Mutating an antibody against a FimD/PapC C-terminal domain

The target is a FimD/PapC C-terminal domain-containing protein from Gammaproteobacteria: QKFDLFNKAIGYAKLDTRKGYQIIGVIRLADGSHPPLGISVKDETSHKELGLVADGGFVYLNGIQDDNKLALRWGDKSCFIQPPNSSNLTTGTAILPCISQN

The starting antibody Fv, with each chain numbered sequentially: VH: EVQLLESGGDLIQPGGSLRLSCAASGVTVDDNSMSWVRQAPGKGLEWVSIIYASGNTYYADSVKGRFTISRDNSKNTLYLQMHSLRAEDTAVYYCARAINRGVMDVWGKGTTVTVSS VL: DIVMTQSPSFLSASVGDRVTITCRASQGIAFYLAWYQQKPGKAPKLLIQAISTLQSGVPSRFSGSGSGTEFTLTISSLQPEDFATYYCQQVSGHTKTFGQGTKVEIK

Predicted starting complex, target first:
Amino acid sequence: QKFDLFNKAIGYAKLDTRKGYQIIGVIRLADGSHPPLGISVKDETSHKELGLVADGGFVYLNGIQDDNKLALRWGDKSCFIQPPNSSNLTTGTAILPCISQN
Amino acid sequence: EVQLLESGGDLIQPGGSLRLSCAASGVTVDDNSMSWVRQAPGKGLEWVSIIYASGNTYYADSVKGRFTISRDNSKNTLYLQMHSLRAEDTAVYYCARAINRGVMDVWGKGTTVTVSS
Amino acid sequence: DIVMTQSPSFLSASVGDRVTITCRASQGIAFYLAWYQQKPGKAPKLLIQAISTLQSGVPSRFSGSGSGTEFTLTISSLQPEDFATYYCQQVSGHTKTFGQGTKVEIK
């Protein structure tokens, strides 16, 4: 079930001591759908990959910093997500609306 | 409660140098993104510079090469070092805590810089 | 730089009026848009971030909308304390440019 998978992902995130913070989220497009499996979430400035989209639009993002501009690109589509600030983190799965640039 | 207090504004001649300070409480300057914004008399807001929590810095084109943003964690203070000052740098300078790539949710009261012959 | 253009520059209104201020970006900025209020002699105050997210303590008569390059701040029923100058700001680019401001005055 969703909770069991979430607990497993949280355990992995707590072992990561690299710079930045981690979240578990579900990415939703404007129409309520999600990006395809395997799409990368990248910072537009550094080109660093912070995570990959899993089934159902779930993503584990690692190494988030407040200067990131996080984007997903596939086919002719692209969109941006805003993870919660590090000061507002929750242990639950964050809903991450993915908003087109234009 | 997060509080920011700017100081160091002064009257100075063109070509001069000045360092502004922003003392912070309730927030750690190294753990947060911080920004400077200025407002010339009777004019709108002009973003000047940002230092992200990561340490990355960016500047408006109008001040690039003349201004340097920095911070000192031991004093919990943000700085703006200004060189080669010009009349158009005359403004109230605000420091601000930034979130989400530069959205400024906490502002200081401002300090006034006047550049005049 | 991404240029932010506000319309109108000045607005005269009465208490109770519905006020709409627009902000246009020179290129698409996704959700990277904030609105600020500034009263004379005071520092600006953040009202809205990410197009439509109201900051804590901001009255619900304020709302934001828009997408892409065009964004709107709406005050549904203007109150005496709302006479101020309003600024939009983009944070999509490396620079964090503001619009030129919209002054809302008593009619």

Every structure and outcome here is computed rather than measured, with each effect inferred by comparing predicted interfaces.

1. Problem: Light-chain His94 only grazes target Thr45. Does mutating His94 to Phe leave affinity intact? Solution: No, predicted affinity drops sharply, and the antibody can no longer be placed reliably on the target. Phe removes the ring's polar atoms, but so faint a contact does not explain so large a loss.

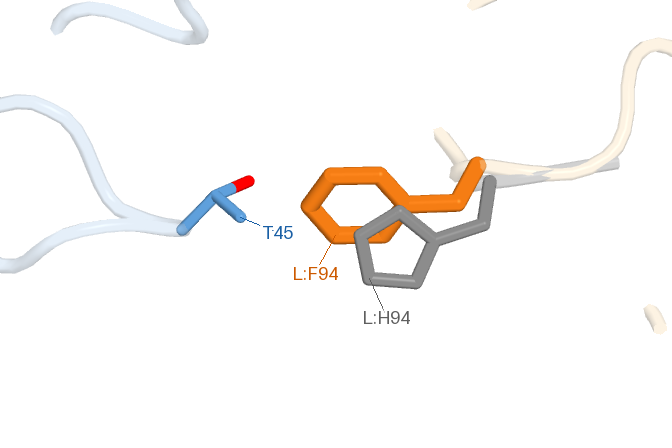
Light-chain His94 to Phe, overlaid on the earlier pose near target Thr45, with the old side chain gray, the new one orange and the target blue. Only one of the repeated predictions is pictured each time, with dashes for its possible hydrogen bonds; the text goes by what most predictions agree on, which may be fewer bonds.

2. Problem: The backbone of light-chain Gly28 hydrogen-bonds to target Gln101, and light-chain Tyr32 rests against target Lys69 and Phe80. How do Gly28 to Pro and Tyr32 to Thr affect the favourability of binding? Solution: It goes down steeply in the prediction, with no dependable binding mode left. Thr probably cannot cover the surface that the ring did, and Pro restricts the backbone, so either could be responsible.

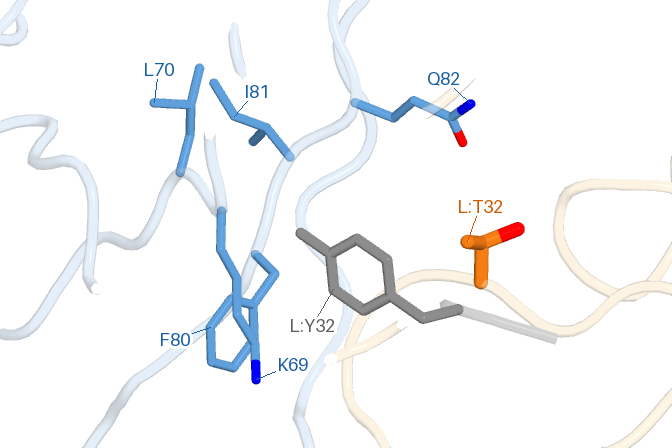
Light-chain Tyr32 to Thr, overlaid on the earlier pose near target Lys69 and Phe80.

3. Problem: Heavy-chain Asn100 lies against target Gln82. How would you describe the impact of Asn100 to Gln on binding? Solution: Positive, by prediction, and this variant becomes the incumbent, the design that later mutations build on. Gln only brushes target Asp66 and Pro83. Its extra carbon may give the amide useful reach, though these contacts do not account for the gain.

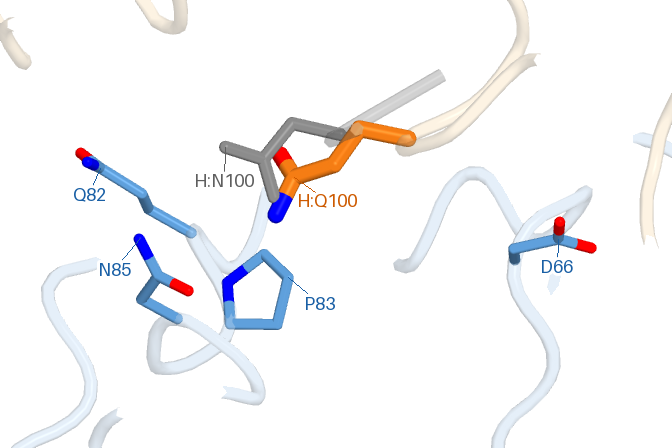
Heavy-chain Asn100 to Gln among target Asp66, Gln82, Pro83 and Asn85.

4. Problem: Heavy-chain Tyr52 leans on target Asp67, while light-chain Gln49, in the framework, has no steady contact. Would Tyr52 to Arg with Gln49 to Tyr compromise the antibody's hold? Solution: Yes, the predicted hold suffers badly, and no convincing complex forms. Arg would seem to suit an acidic neighbour, so the bulky new Tyr is a suspect, but this pair cannot separate them.

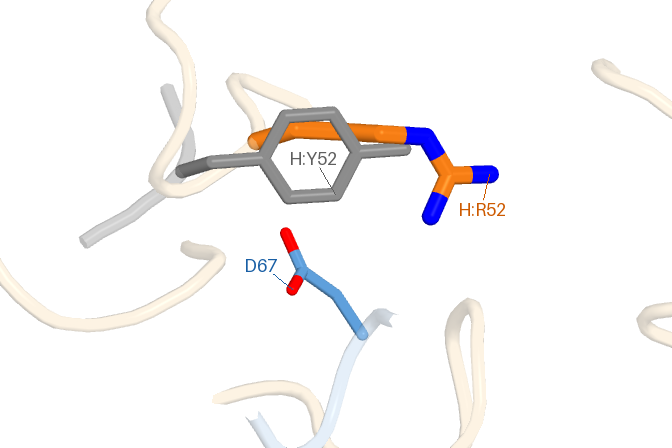
Heavy-chain Tyr52 to Arg beside target Asp67.

5. Problem: Light-chain Val91 makes no lasting contact, while light-chain Ser92 hydrogen-bonds to target Lys69 through both backbone and side chain. Val91 to Thr plus Ser92 to Tyr: good idea or bad idea? Solution: Good idea; predicted affinity rises, and both mutations join the incumbent. Tyr92 keeps the backbone bond, lies against target Lys69, Phe80 and Gln101, and hydrogen-bonds to that glutamine. The added surface plausibly outweighs a new close approach between two positive charges, heavy-chain Arg101 and target Lys69. Thr91 stays off the target but could help indirectly.

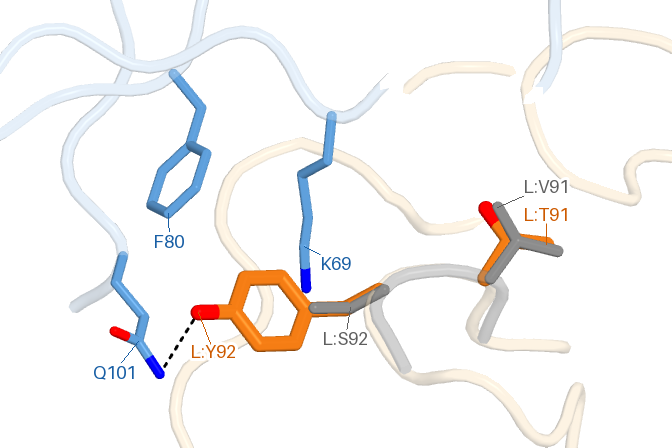
Light-chain Ser92 to Tyr and Val91 to Thr with target Lys69, Phe80 and Gln101.

6. Problem: Heavy-chain Ser33 hydrogen-bonds to target Asp66, and light-chain Tyr32 contacts target Lys69 and Phe80. Is the variant with Ser33 to Lys and Tyr32 to His a weaker or stronger partner? Solution: Much weaker, the prediction suggests, with no settled placement. Lys may be too long for the serine's spot despite its complementary charge, or His may offer too little nonpolar surface.

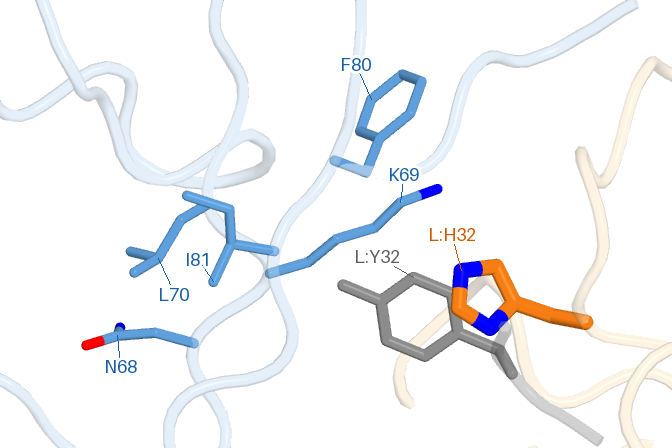
Light-chain Tyr32 to His near target Lys69 and Phe80.

7. Problem: Heavy-chain Tyr52 touches target Asp67, and light-chain Phe31 covers target Phe80 through Pro83 and Ile99. Do Tyr52 to Arg and Phe31 to Ile leave affinity intact? Solution: Yes, predicted affinity is about the same, so the incumbent stays. Arg52 forms a salt bridge and a hydrogen bond with target Asp66, while Ile31 meets target Phe80, Ile99 and Gln101. The antibody shifts, losing the hydrogen bonds from heavy-chain Ser54 to target Asp67 and from light-chain Gly28 to target Gln101, so gains and losses may cancel. Since Arg52 is tolerated here, light-chain Tyr49 looks the likelier culprit in variant 4.

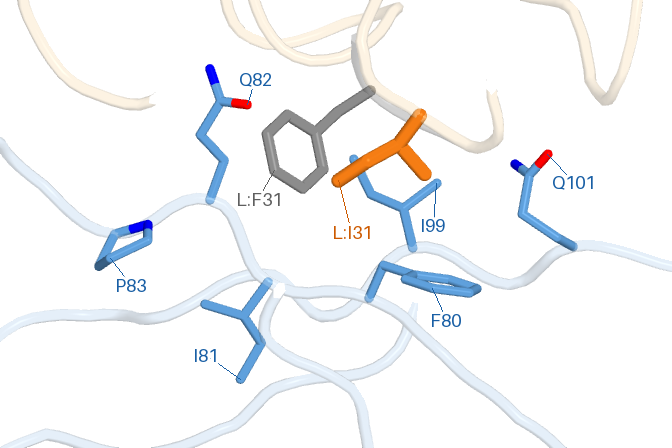
Light-chain Phe31 to Ile with target Phe80 through Pro83, Ile99 and Gln101.

8. Problem: Heavy-chain Tyr52 sits against target Asp67. How is the favourability of binding affected by Tyr52 to Phe? Solution: It is essentially unaffected in the prediction, and Tyr stays. Phe contacts target Asp66 and Asp67, suggesting that the hydroxyl adds little.

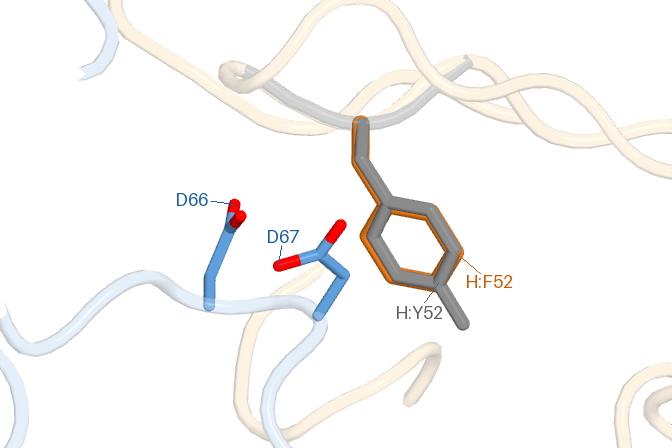
Heavy-chain Tyr52 to Phe by target Asp66 and Asp67, with the old binder overlaid on the new pose.

9. Problem: Light-chain Ile29 shares a backbone hydrogen bond with target Gln101, and light-chain Phe31 spans target Phe80 through Pro83 and Ile99. What is the impact of Ile29 to Leu with Phe31 to Leu? Solution: Positive, as modelled, and both enter the incumbent. Leu29 keeps the backbone bond, and Leu31 nestles against target Ile81, Gln82 and Ile99. Heavy-chain Gln100 now touches target Asn85 and hydrogen-bonds to target Tyr21 and the Pro83 backbone. A slimmer light-chain loop may let the heavy chain seat better, though neither leucine can take the credit alone.

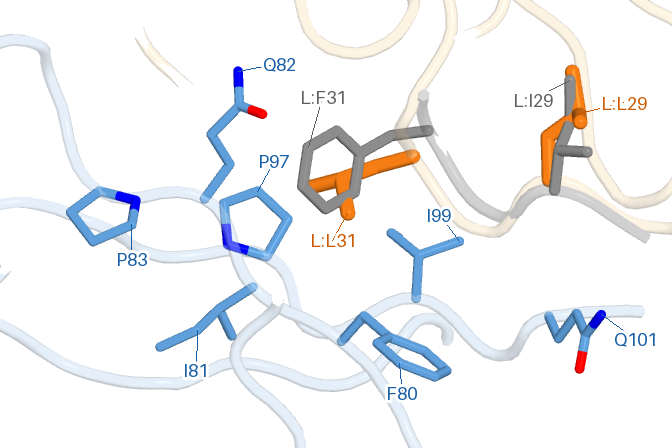
Light-chain Phe31 to Leu and Ile29 to Leu near target Ile81, Gln82, Ile99 and Gln101.

10. Problem: Heavy-chain Ile99 rests on target Asn85. Would Ile99 to His compromise the hold? Solution: Yes, it is predicted to loosen greatly. His still meets Asn85, but hydrogen bonds vanish between heavy-chain Gln100 and target Pro83 and between light-chain Leu29 and target Gln101. Light-chain Tyr92 also leaves target Phe80. Replacing a branched aliphatic group with a polar ring seems to disturb the fit of both chains.

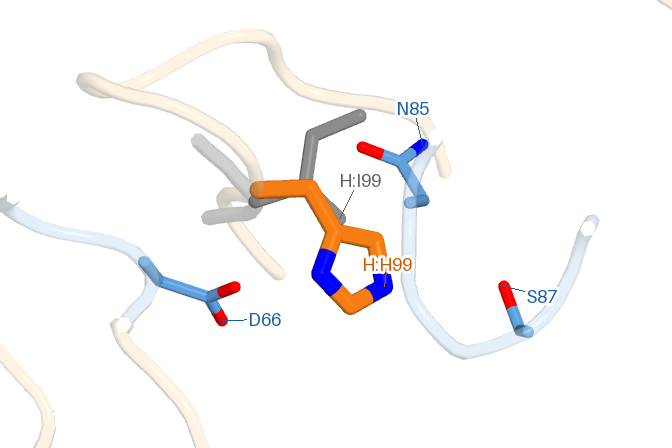
Heavy-chain Ile99 to His with target Asp66, Asn85 and Ser87.

11. Problem: Light-chain Ala30 touches target Phe80 and pairs backbones with target Gln101; light-chain Tyr92 contacts both, plus target Lys69. Ala30 to Tyr and Tyr92 to His: good idea or bad idea? Solution: Bad idea; predicted binding falls a long way. Tyr30 reaches target Phe80, Ser100 and Gln101, but both it and light-chain Leu29 lose their backbone bonds. His92 keeps only hydrogen bonds to Lys69. The bulk added at 30 probably cannot repay the lost backbone pairing and the lost packing at 92.

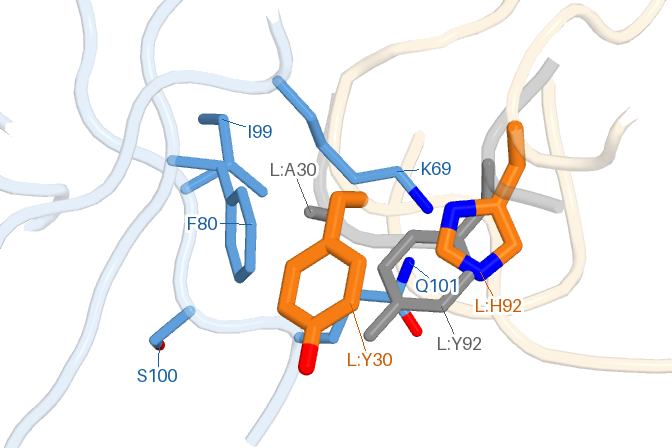
Light-chain Ala30 to Tyr and Tyr92 to His near target Lys69, Phe80, Ser100 and Gln101.

12. Problem: Heavy-chain Ala98 skims target Asp66. Heavy-chain Arg101 hydrogen-bonds to the backbone of target Asp66 and Asp67 and lies along target Lys69. Do Ala98 to Tyr and Arg101 to Asn make a weaker or stronger partner? Solution: Far weaker, as computed, with no trustworthy arrangement. Removing the charge beside Lys69 brings no net benefit, perhaps because Asn lacks the reach of Arg or because Tyr crowds the loop.

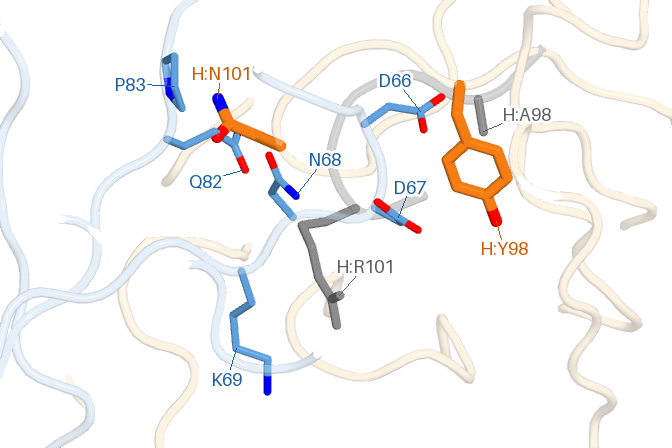
Heavy-chain Arg101 to Asn and Ala98 to Tyr, overlaid on the earlier pose near target Asp66 through Lys69.

13. Problem: Heavy-chain Ser33 hydrogen-bonds to target Asp66, and light-chain Ala30 engages target Phe80 and the Gln101 backbone. Do Ser33 to Asn and Ala30 to Gly leave affinity intact? Solution: No, expected affinity plunges and the docking becomes uncertain. Asn may not reproduce the serine's bond geometry, while Gly removes a methyl group and loosens the loop; either could matter.

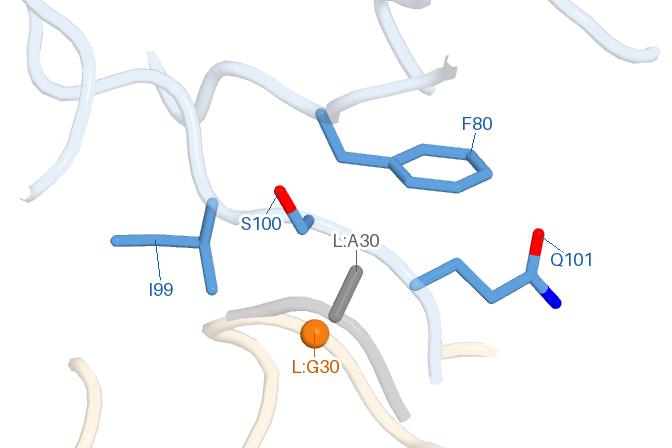
Light-chain Ala30 to Gly with target Phe80, Ile99, Ser100 and Gln101.

14. Problem: Light-chain Gly28 bonds through its backbone to target Gln101. How does Gly28 to Pro alone affect the favourability of binding? Solution: It goes down in the prediction. Pro keeps that bond and adds contact with target Gln101 and Asn102, yet light-chain Leu29 loses its backbone bond, light-chain Tyr92 leaves target Phe80, and heavy-chain Gln100 loses its bond to target Pro83. The rigid ring probably pulls the loop out of alignment.

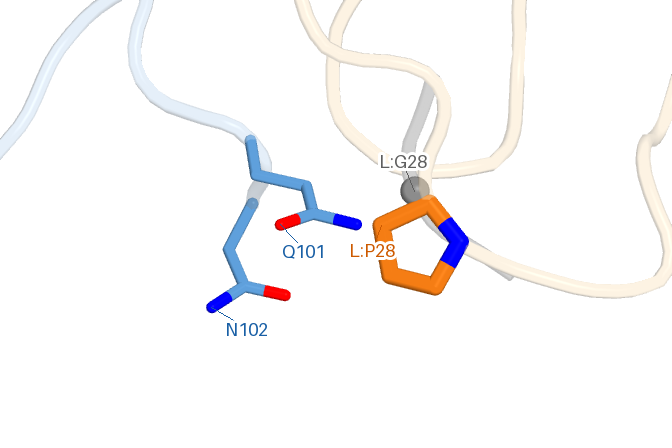
Light-chain Gly28 to Pro beside target Gln101 and Asn102.

15. Problem: Light-chain Tyr32 and Tyr92 both press against target Lys69 and Phe80, and Tyr92 hydrogen-bonds to target Gln101. How would you describe the impact of Tyr32 to His with Tyr92 to Phe? Solution: Strongly negative, by prediction, leaving no credible complex. Phe lacks the hydroxyl for that bond. Every variant replacing Tyr32 has also fared badly, which hints that it matters, although it has never changed alone.

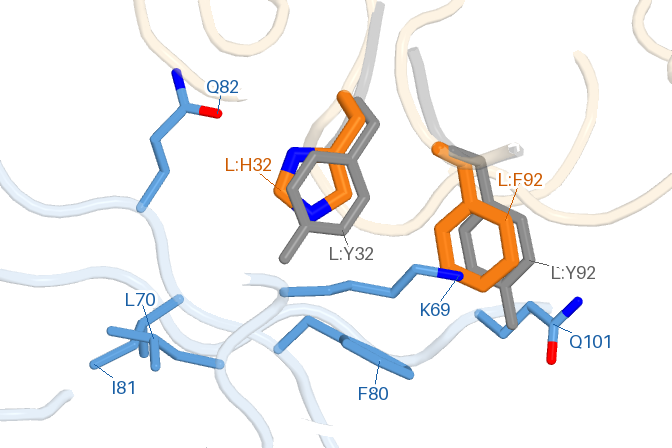
Light-chain Tyr92 to Phe and Tyr32 to His, overlaid on the earlier pose near target Lys69, Phe80 and Gln101.

16. Problem: Heavy-chain Ile99 contacts target Asn85, and light-chain Leu29 pairs with the backbone of target Gln101. Would Ile99 to Arg with Leu29 to Phe compromise the hold? Solution: Yes, severely in the model, which finds no reliable fit. Both replacements are larger and may distort their loops, and position 99 has already proved sensitive to His.

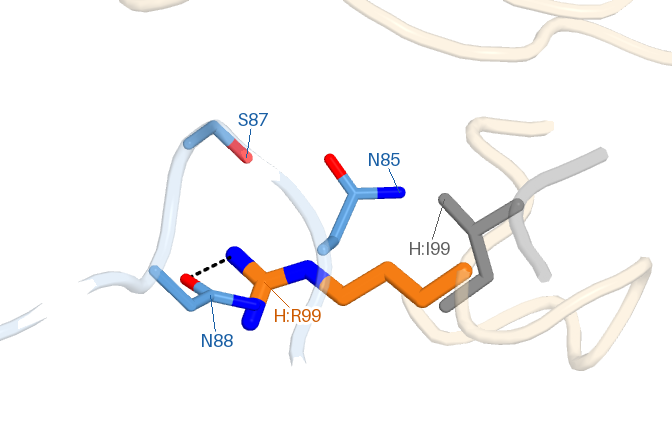
Heavy-chain Ile99 to Arg with target Asn85, Ser87 and Asn88.

17. Problem: Heavy-chain Tyr52 lies over target Asp66 and Asp67. Tyr52 to Asp: good idea or bad idea? Solution: Bad idea; predicted binding drops sharply, and no clear binding mode survives. A carboxylate facing two others is probably repelled, which fits the tolerance for neutral Phe and positive Arg here.

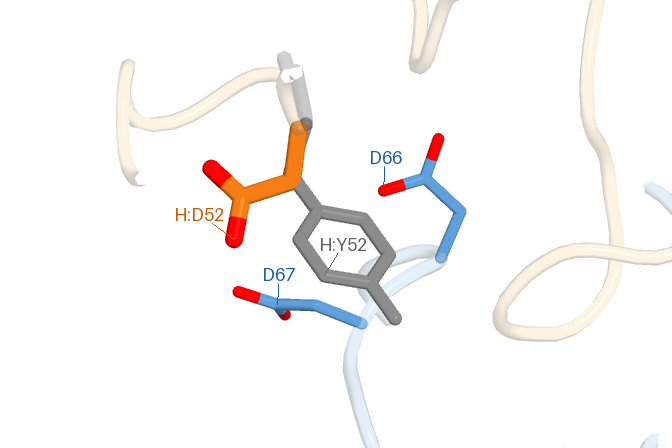
Heavy-chain Tyr52 to Asp, overlaid on the earlier pose by target Asp66 and Asp67.

18. Problem: With the light-chain leucines now in place, heavy-chain Tyr52 touches target Asp66 and Asp67. Is the Tyr52 to Phe variant a weaker or stronger partner in this setting? Solution: Neither, by prediction, so the incumbent stands. Phe keeps both contacts, while heavy-chain Asn56 gains a hydrogen bond to target Asp67 and heavy-chain Gln100 loses one to target Pro83. The hydroxyl again seems dispensable.

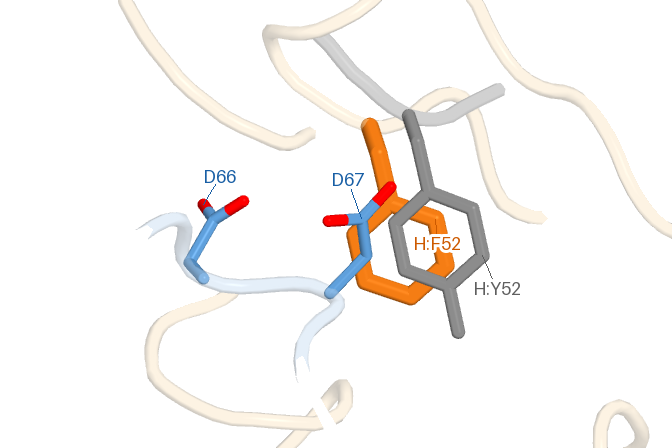
Heavy-chain Tyr52 to Phe with target Asp66 and Asp67.

The best design is variant 9, predicted to bind far better than the start. It carries heavy-chain Asn100 to Gln and light-chain Ile29 to Leu, Phe31 to Leu, Val91 to Thr and Ser92 to Tyr.

Its sequence: VH: EVQLLESGGDLIQPGGSLRLSCAASGVTVDDNSMSWVRQAPGKGLEWVSIIYASGNTYYADSVKGRFTISRDNSKNTLYLQMHSLRAEDTAVYYCARAIQRGVMDVWGKGTTVTVSS VL: DIVMTQSPSFLSASVGDRVTITCRASQGLALYLAWYQQKPGKAPKLLIQAISTLQSGVPSRFSGSGSGTEFTLTISSLQPEDFATYYCQQTYGHTKTFGQGTKVEIK

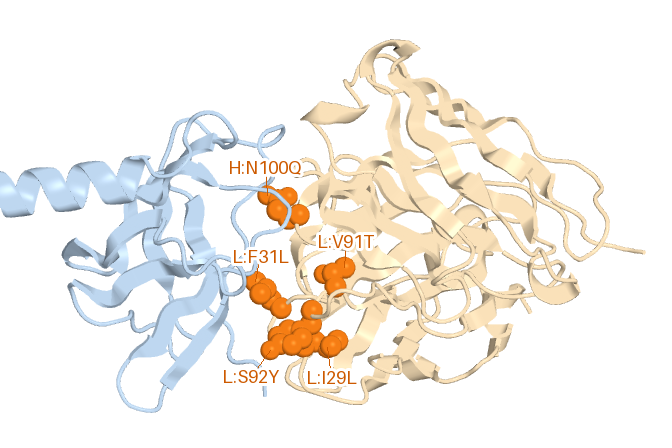
The final complex, with the target pale blue, the binder pale orange and the changed side chains as orange spheres.

So what does this target want? On the light chain, the predictions favour tyrosines at 32 and 92 against target Lys69 and Phe80, and a hydrophobic side chain such as Leu at 31 against target Ile81, Gln82 and Ile99. Light-chain Gly28, Leu29 and Ala30 hold target Gln101 through their backbones, and variants that lose the Leu29 bond consistently fare worse. Light-chain Gln49 adds a hydrogen bond to target Gln82 in the final model.

On the heavy chain, the predictions favour a small hydrogen-bonding Ser33 at target Asp66 and an aromatic ring at 52 over target Asp66 and Asp67, with Arg a possible substitute. Heavy-chain Arg101 grips the backbone of that acidic loop, aliphatic Ile99 meets target Asn85, and Gln100 hydrogen-bonds to target Tyr21 and the backbone of target Pro83 and Pro84.

The clearest things to avoid, each predicted to hurt on its own, are Asp at heavy-chain 52, His at heavy-chain 99, Pro at light-chain 28 and Phe at light-chain 94. Paired mutations also argue, less firmly, against replacing light-chain Ala30, Tyr32, Gln49 or Tyr92, or heavy-chain Ser33, Ala98 or Arg101.